Q: How does the starting antibody Fv sit on its target, a putative adenylate kinase from Methanosarcina mazei?

Target: MLIGLTGTPGTGKTSVSKLLEKRRGWKVVYLNDLIKEEHLYSEVDEERDSVIADMELIRERLSGILEEEKGQHAEKAKVNGEEKENITIIESHLAHYITDIVIVLRAYPPELKKRLEKRGYSEEKINENAEAESIDLILAEAFEWCKKVFEVNTTGRTAEETLGDVEKIIDYILAGKENELQEYIPGSLDWIDSVP

Starting design: VH: EVQLVQSGAEVKKPGASVKVSCKASGYTFTSYSIHWVRQAPGQGLEWIGWINAGNGNTKYSQKFKGRATLTADTSTSTAYLELSSLRSEDTAVYYCARGTYYKPFDYWGQGTLVTVSS VL: DIVMTQSPDSLAVSLGERATINCKSSQSVLYSSHNKNYLAWYQQKPGQPPKLLIYWASTRESGVPDRFSGSGSGTDFTLTISSLQAEDVAVYYCQQYYSTPTFGQGTKVEIK

A model of the two together, with the target as the first chain:
Amino acid sequence: MLIGLTGTPGTGKTSVSKLLEKRRGWKVVYLNDLIKEEHLYSEVDEERDSVIADMELIRERLSGILEEEKGQHAEKAKVNGEEKENITIIESHLAHYITDIVIVLRAYPPELKKRLEKRGYSEEKINENAEAESIDLILAEAFEWCKKVFEVNTTGRTAEETLGDVEKIIDYILAGKENELQEYIPGSLDWIDSVP
Amino acid sequence: EVQLVQSGAEVKKPGASVKVSCKASGYTFTSYSIHWVRQAPGQGLEWIGWINAGNGNTKYSQKFKGRATLTADTSTSTAYLELSSLRSEDTAVYYCARGTYYKPFDYWGQGTLVTVSS
Amino acid sequence: DIVMTQSPDSLAVSLGERATINCKSSQSVLYSSHNKNYLAWYQQKPGQPPKLLIYWASTRESGVPDRFSGSGSGTDFTLTISSLQAEDVAVYYCQQYYSTPTFGQGTKVEIK
């Protein structure tokens, strides 16, 4: 089962994904790192010091990773006598382009700005990401194209608290109870009071 | 081959409703969105809304919210636009177009002329 | 809503010459974290639906001739037809999809 963990940079995707790996032992693919390390891009944007991802190369590479994981999962299940769903998490602000099930992390734009400042982003990139978050850019994309979308507000919360929400969502999906996840239905956040 | 085939031209009086169909073929209908765009005579293109054919989620332009209703029937691979409380300024060609996560509007229906006149 | 303004409204170009159409958005449509300008170009011939030419500002749609190219970033974009052919007579629209989709008013291209 492939699940995307997406959101605007600074919403805590990486922190939560590392905690998921540690606590649950699920495979996490850090897609942005994979794209750069394995040259899964068609162009280099010299002006922006970035790359243009190649979705066909990415899908092909992920297919290979999932096949490898399936083999390792089968060996582990045989040794331990376990019967468990094989979970792979795709961590990226691009994850909703390649997964049918996605969890979208959200953050109050002023708080997002503070988080990005601590990470050393330029003023231009900080403002751009805060604007993207305020217009629901990633959520709207996921809502249009993904089959199952869940929304988690990370504002004023620790990575551990956010982890709890993400784990609950995944556990409910595995149990076939995702219809009971009313608190994670997209569109419940209202940013109208986001300006002090 | 991807095709979007729309229903025929309609003539309506002010205050009436119209329902335009868009039948998709040549691809997995439930894996794409369907957008609706109109073009008044001699004018440009105006976006109305989209429907996610896989789950029924919709989004509407603020201008059309409350008057436009988008639906999809997965058993027939057909999307529908219903526009109510018609006015003369609603006279336009109405297009359906396919949307995908990496590019906008790659395939369009042939258009449906809706004429609103008293 | 993001307002898209094209220039010129109409353009007459000799066969084989370059045609240049400008499109300006009222705000930036660049999201550099996706490395994307959310801008598309369409060609519309009389009695036909629009046809996608360019998306992501500069990516040519499959089957579109090499003479069509898109450039620009942020708020200022250009469609270039490097060598105008008779079949290129049409109205051309830019469109942003960064937010609620909006289109430019169109540019009519004719043979001089």

A: Every structure and outcome here is computed, and none is measured. HC and LC mark the binder's heavy and light chains, each numbered sequentially; residues without either label are the target's.

HC Ser33 and HC His35 hydrogen-bond to Glu144, HC Trp50 rests against Phe143 and Glu144, and HC Tyr101 lies on Arg59, Tyr97 and Trp145. The first LC binding loop reaches His93, Glu128 and Asn129, while LC Tyr31, LC Tyr38 and LC Tyr98 gather around Leu137. This is our first template, the design to beat.

Q: If we swap HC Ser33 to Ala, LC His34 to Arg and LC Lys36 to Ser, does the binder hold on any differently?

A: Yes, its predicted hold weakens. LC Arg34 adds a salt bridge to Glu141, but HC Ala33 cannot hydrogen-bond to Glu144, and LC Ser36 gives up a faint touch on Ile52. Losing the hydroxyl may outweigh the new bridge, though no swap is isolated.

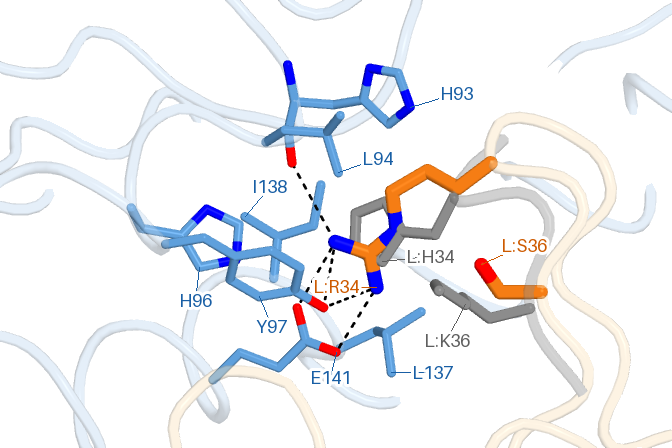
LC His34 to Arg and LC Lys36 to Ser, old side chains gray and new ones orange, with target residues including His93, Tyr97 and Glu141 in blue. Only one of the repeated predictions is pictured each time, with dashes for its possible hydrogen bonds; the text counts only contacts that most of the models share.

Q: In what direction, if any, would HC Asn57 to Met, HC Tyr101 to Val, LC Leu30 to Ala and LC Ser33 to Thr move binding?

A: Sharply downward, by prediction. The candidate has no reliable placement, so its contacts are unknown. Valine may be too small to cover Tyr97 and Trp145 as tyrosine does, but any of the swaps could be responsible.

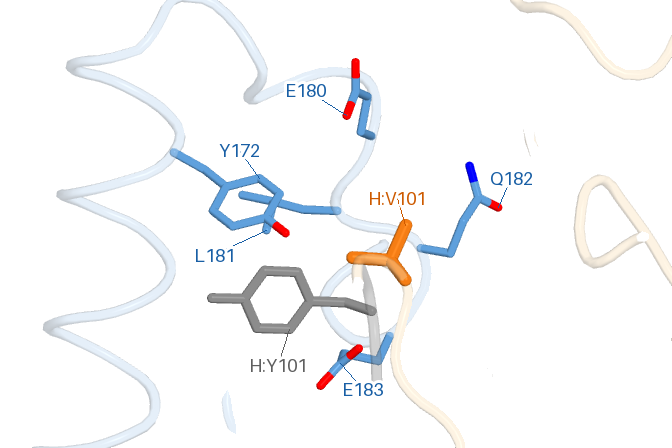
HC Tyr101 to Val, with the old binder overlaid on the new pose near target Tyr172, Leu181 and Gln182.

Q: Does a candidate with LC Tyr31 to Arg, LC Ser32 to Arg, LC Asn35 to Phe and LC Lys36 to Trp gain or lose affinity?

A: It loses a great deal of predicted affinity, and where it sits is uncertain. In the template, this loop hydrogen-bonds to Ser50, Glu128 and Asn129. So much added bulk plausibly spoils that fit.

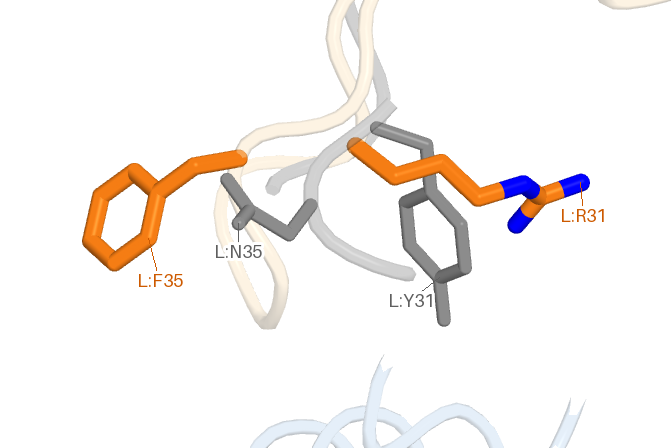
LC Tyr31 to Arg and LC Asn35 to Phe, with the old binder overlaid on the new pose.

Q: How would you categorise HC Ser31 to Asp, HC Thr100 to Ser, HC Lys103 to Arg, HC Phe105 to Leu and LC Ser33 to Asp?

A: Affinity-enhancing, as modelled, and all five enter the template. HC Asp31 forms a salt bridge with Lys147, where serine has no lasting partner. LC Asp33 keeps the bonds to His93 and Asn129 and adds a bridge to Lys125. HC Ser100 settles more fully against Trp145, while HC Arg103 and HC Leu105 make no regular contact. Pairing acids with target lysines may help, but the credit belongs to the group.

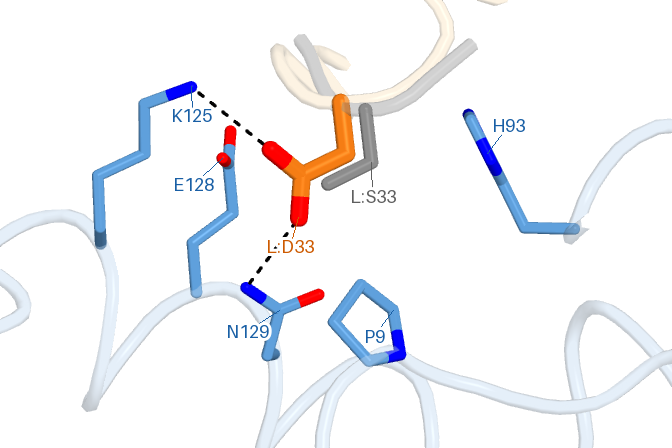
LC Ser33 to Asp, among target His93, Lys125 and Asn129.

Q: True or false: HC Arg103 to Pro, HC Pro104 to Arg and LC Asp33 to Ser would impair recognition?

A: True; predicted recognition is badly impaired, with no trustworthy binding arrangement. Serine lacks the charge to pair with Lys125. Neither HC position steadily touches the target in the template, but moving a proline, which restricts the backbone, could reshape their loop.

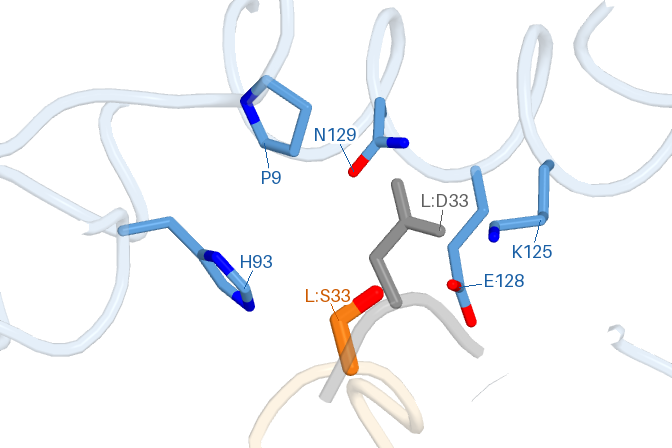
LC Asp33 to Ser, with target His93, Lys125 and Asn129.

Q: With HC Gly99 to His and LC Asp33 to Ser, does the hold change?

A: Not really; the computed hold is about the same, so the template stays. HC His99 leans on Trp145, whereas glycine only grazes Glu144. LC Ser33 loses the Lys125 bridge but keeps the hydrogen bonds. The effects may cancel, or both may be small.

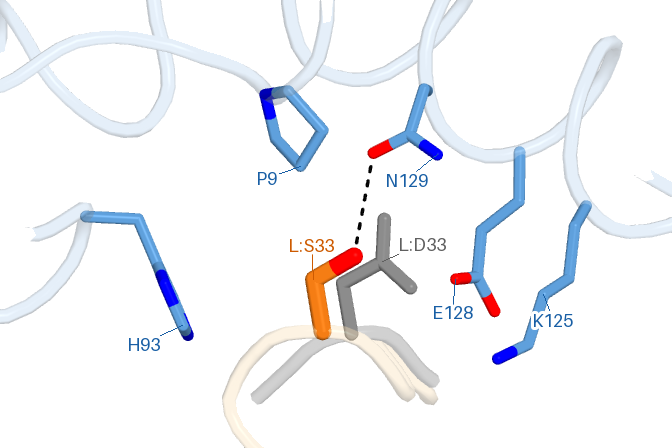
LC Asp33 to Ser, beside target Pro9, His93 and Lys125.

Q: Which way, if any, would HC Gly99 to His and HC Tyr101 to Arg move binding?

A: Upward, in the prediction, and both join the template. HC His99 again meets Trp145. HC Arg101 preserves tyrosine's packing against Tyr97 and Trp145, adds a salt bridge to Asp100, and hydrogen-bonds to the backbones of His96, Tyr97, Thr99 and Trp145. Arginine's long stem and positive, donor-rich tip suit such a site. It seems the likelier contributor, though it is not tried alone.

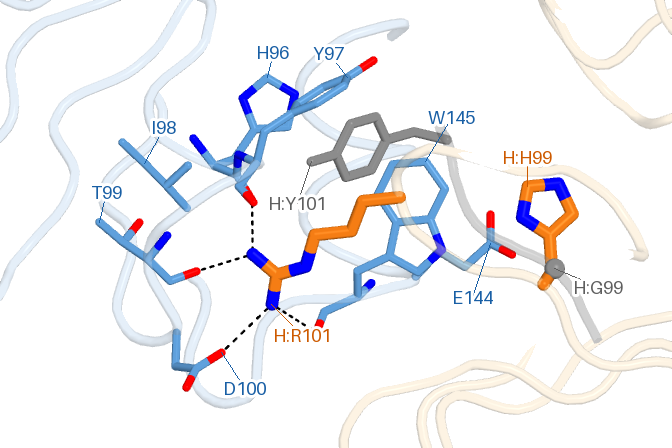
HC Tyr101 to Arg and HC Gly99 to His, with target Tyr97, Asp100 and Trp145.

Q: Is affinity gained or lost with HC Asn57 to Tyr, LC Asp33 to Ser and LC Pro101 to Arg?

A: Neither; predicted affinity is conserved, and none is kept. HC Tyr57 drops a bond to the Phe143 backbone and touches Ile192. LC Ser33 loses the Lys125 bridge but removes a like charge near Glu128. LC Arg101 pairs with Glu144, which proline does not reach. Gains and losses may balance.

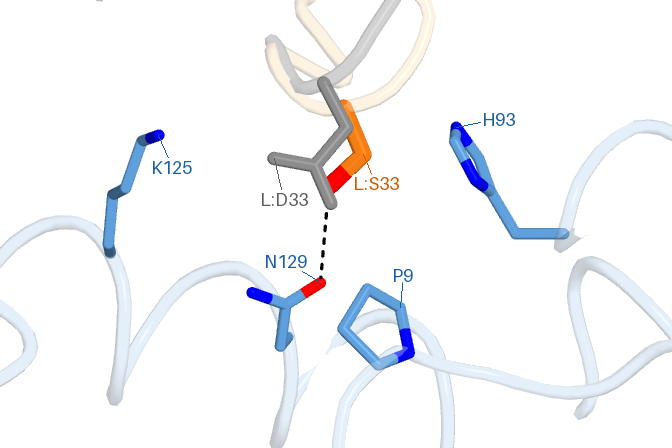
LC Asp33 to Ser, near target Pro9, His93, Lys125 and Asn129.

Q: What category fits HC Asn57 to Tyr alone?

A: Affinity-neutral, as computed, so asparagine stays. The ring lies against Phe143 and Val149, perhaps making up for the lost hydrogen bond to the Phe143 backbone.

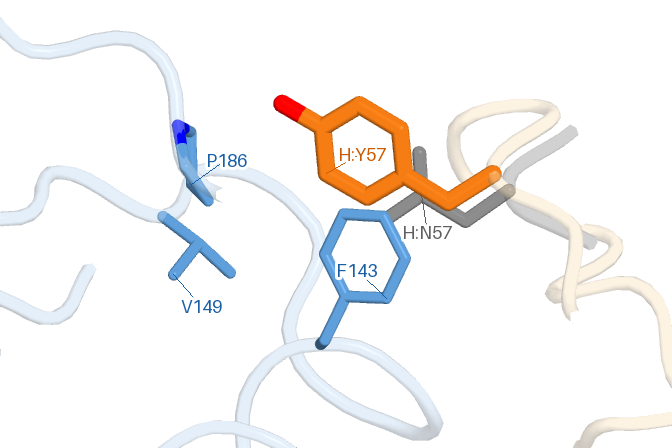
HC Asn57 to Tyr, with target Phe143, Val149 and Pro186.

Q: True or false: HC Tyr102 to Met would impair recognition?

A: False; modelled recognition stays steady, and the template is unchanged. Methionine keeps the packing against Met55 and Tyr97 but loses tyrosine's hydrogen bonds to Arg59 and the Tyr97 backbone, suggesting those bonds are dispensable.

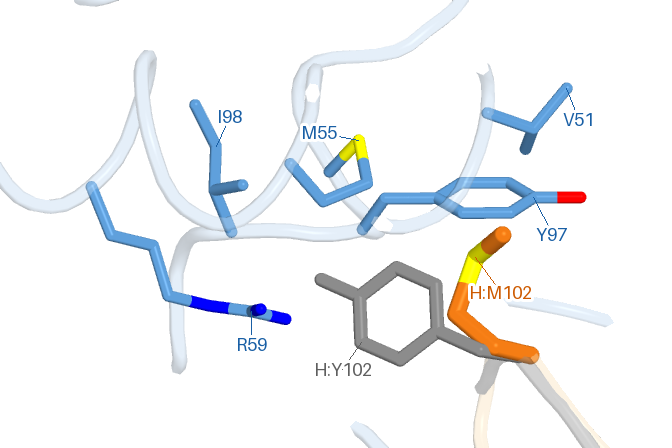
HC Tyr102 to Met, beside target Met55, Arg59 and Tyr97.

Q: If we swap LC Asn35 to Asp and LC Pro101 to Arg, is the hold any different?

A: Yes, it is predicted to hold slightly better, and both swaps carry forward. LC Arg101 again bridges to Glu144, and HC Ser33 and HC His99 gain hydrogen bonds to Trp145. LC Asp35 still touches Ile52 but puts a negative charge near Asp45, so its contacts suggest no benefit. The bridge may help, although it also appears in an earlier, neutral candidate.

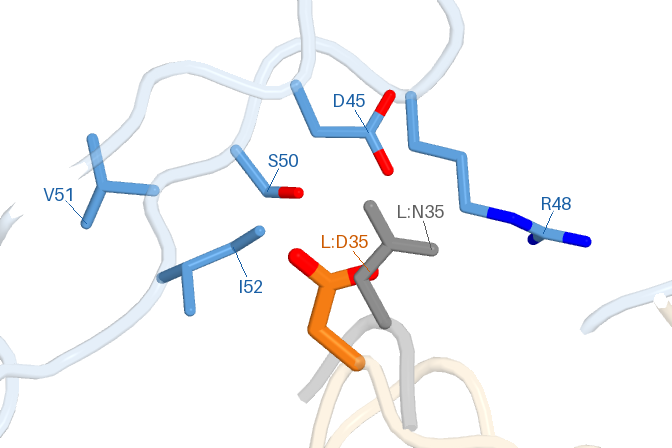
LC Asn35 to Asp, with target Asp45, Arg48 and Ile52.

Q: Where would HC Ser100 to Gly, HC Arg103 to Thr and LC Asp33 to Ser move binding?

A: Predicted binding stays put, as does the template. HC position 100 only brushes Trp145 with either residue, and HC position 103 remains without a steady partner. LC Ser33 keeps the bonds to His93 and Asn129, so the lost Lys125 bridge looks nonessential.

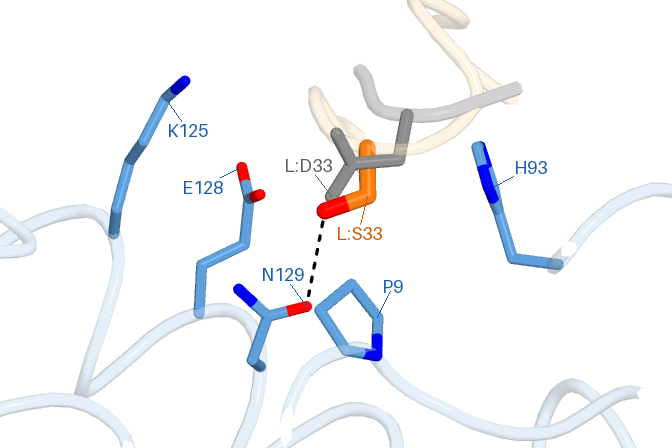
LC Asp33 to Ser, among target His93, Lys125, Glu128 and Asn129.

Q: Does HC Asn55 to Glu gain or lose affinity?

A: Neither; expected affinity is about the same, and the swap is left out. Asparagine hydrogen-bonds to the backbones of Cys146 and Lys147. Glutamate simply rests against Lys147, with no salt bridge despite their opposite charges. The contacts do not explain why this costs so little.

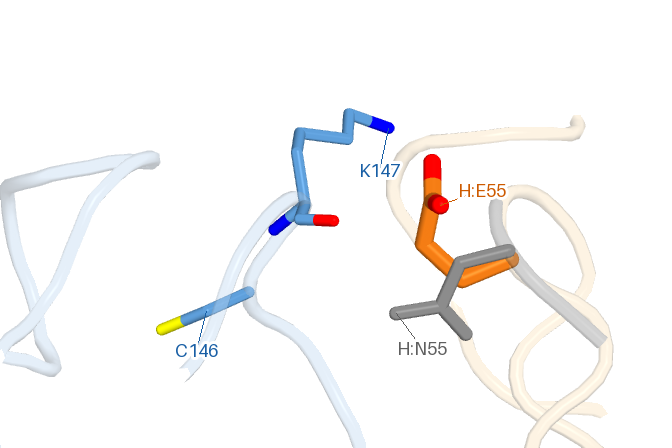
HC Asn55 to Glu, beside target Cys146 and Lys147.

Q: How would you class LC Ser32 to His?

A: Affinity-neutral in the prediction, so serine stays. Histidine keeps the hydrogen bonds to Arg48 and Glu128 and adds packing against Glu128. Either polar side chain seems able to do the job.

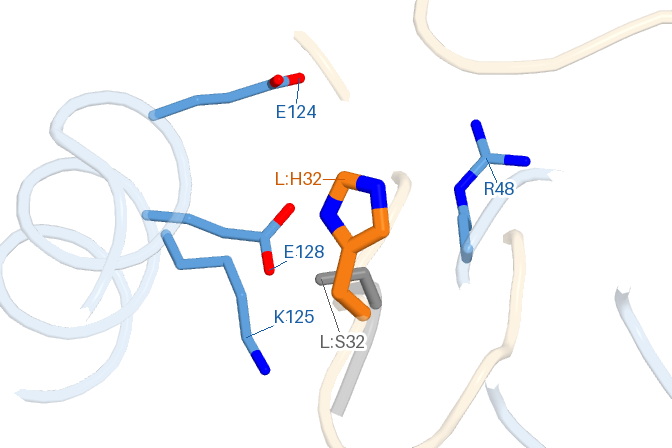
LC Ser32 to His, with target Arg48, Lys125 and Glu128.

Q: Which design is best overall?

A: The template that takes in LC Asn35 to Asp and LC Pro101 to Arg: VH: EVQLVQSGAEVKKPGASVKVSCKASGYTFTDYSIHWVRQAPGQGLEWIGWINAGNGNTKYSQKFKGRATLTADTSTSTAYLELSSLRSEDTAVYYCARHSRYRPLDYWGQGTLVTVSS VL: DIVMTQSPDSLAVSLGERATINCKSSQSVLYSDHDKNYLAWYQQKPGQPPKLLIYWASTRESGVPDRFSGSGSGTDFTLTISSLQAEDVAVYYCQQYYSTRTFGQGTKVEIK

It also carries HC Asp31, HC His99, HC Ser100, HC Arg101, HC Arg103, HC Leu105 and LC Asp33. It is predicted to bind far better than the start, with a confidently modelled interface.

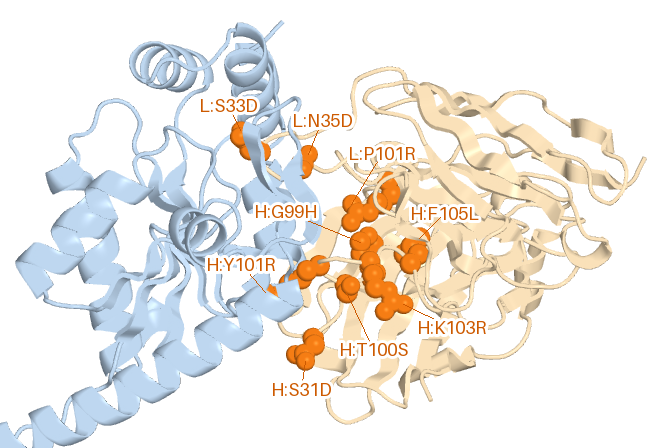
The whole final complex, target pale blue and binder pale orange, with side chains that differ from the start as orange spheres.

Q: What does this target want from a binder?

A: The predictions favor aromatic packing surrounded by polar partners. Around Phe143, Glu144 and Trp145, that means rings at HC Trp50 and HC His99, with hydrogen bonds from HC Ser33, HC His35 and HC Asn52. Around Leu137, it means LC Tyr31, LC Tyr38 and LC Tyr98, with polar residues at LC positions 32 to 34 reaching His93, Glu128 and Asn129.

Each improvement includes a complementary charge, always alongside other swaps: HC Asp31 for Lys147, HC Arg101 for Asp100 and the nearby backbone, and, more tentatively, LC Arg101 for Glu144. LC position 33 accepts Asp or Ser, and HC positions 55, 57 and 102 tolerate the single swaps tried.

The predictions disfavor combinations that crowd the first LC loop, remove the HC Ser33 hydroxyl, shrink HC position 101 or move HC Pro104. An extra salt bridge does not by itself guarantee better predicted binding.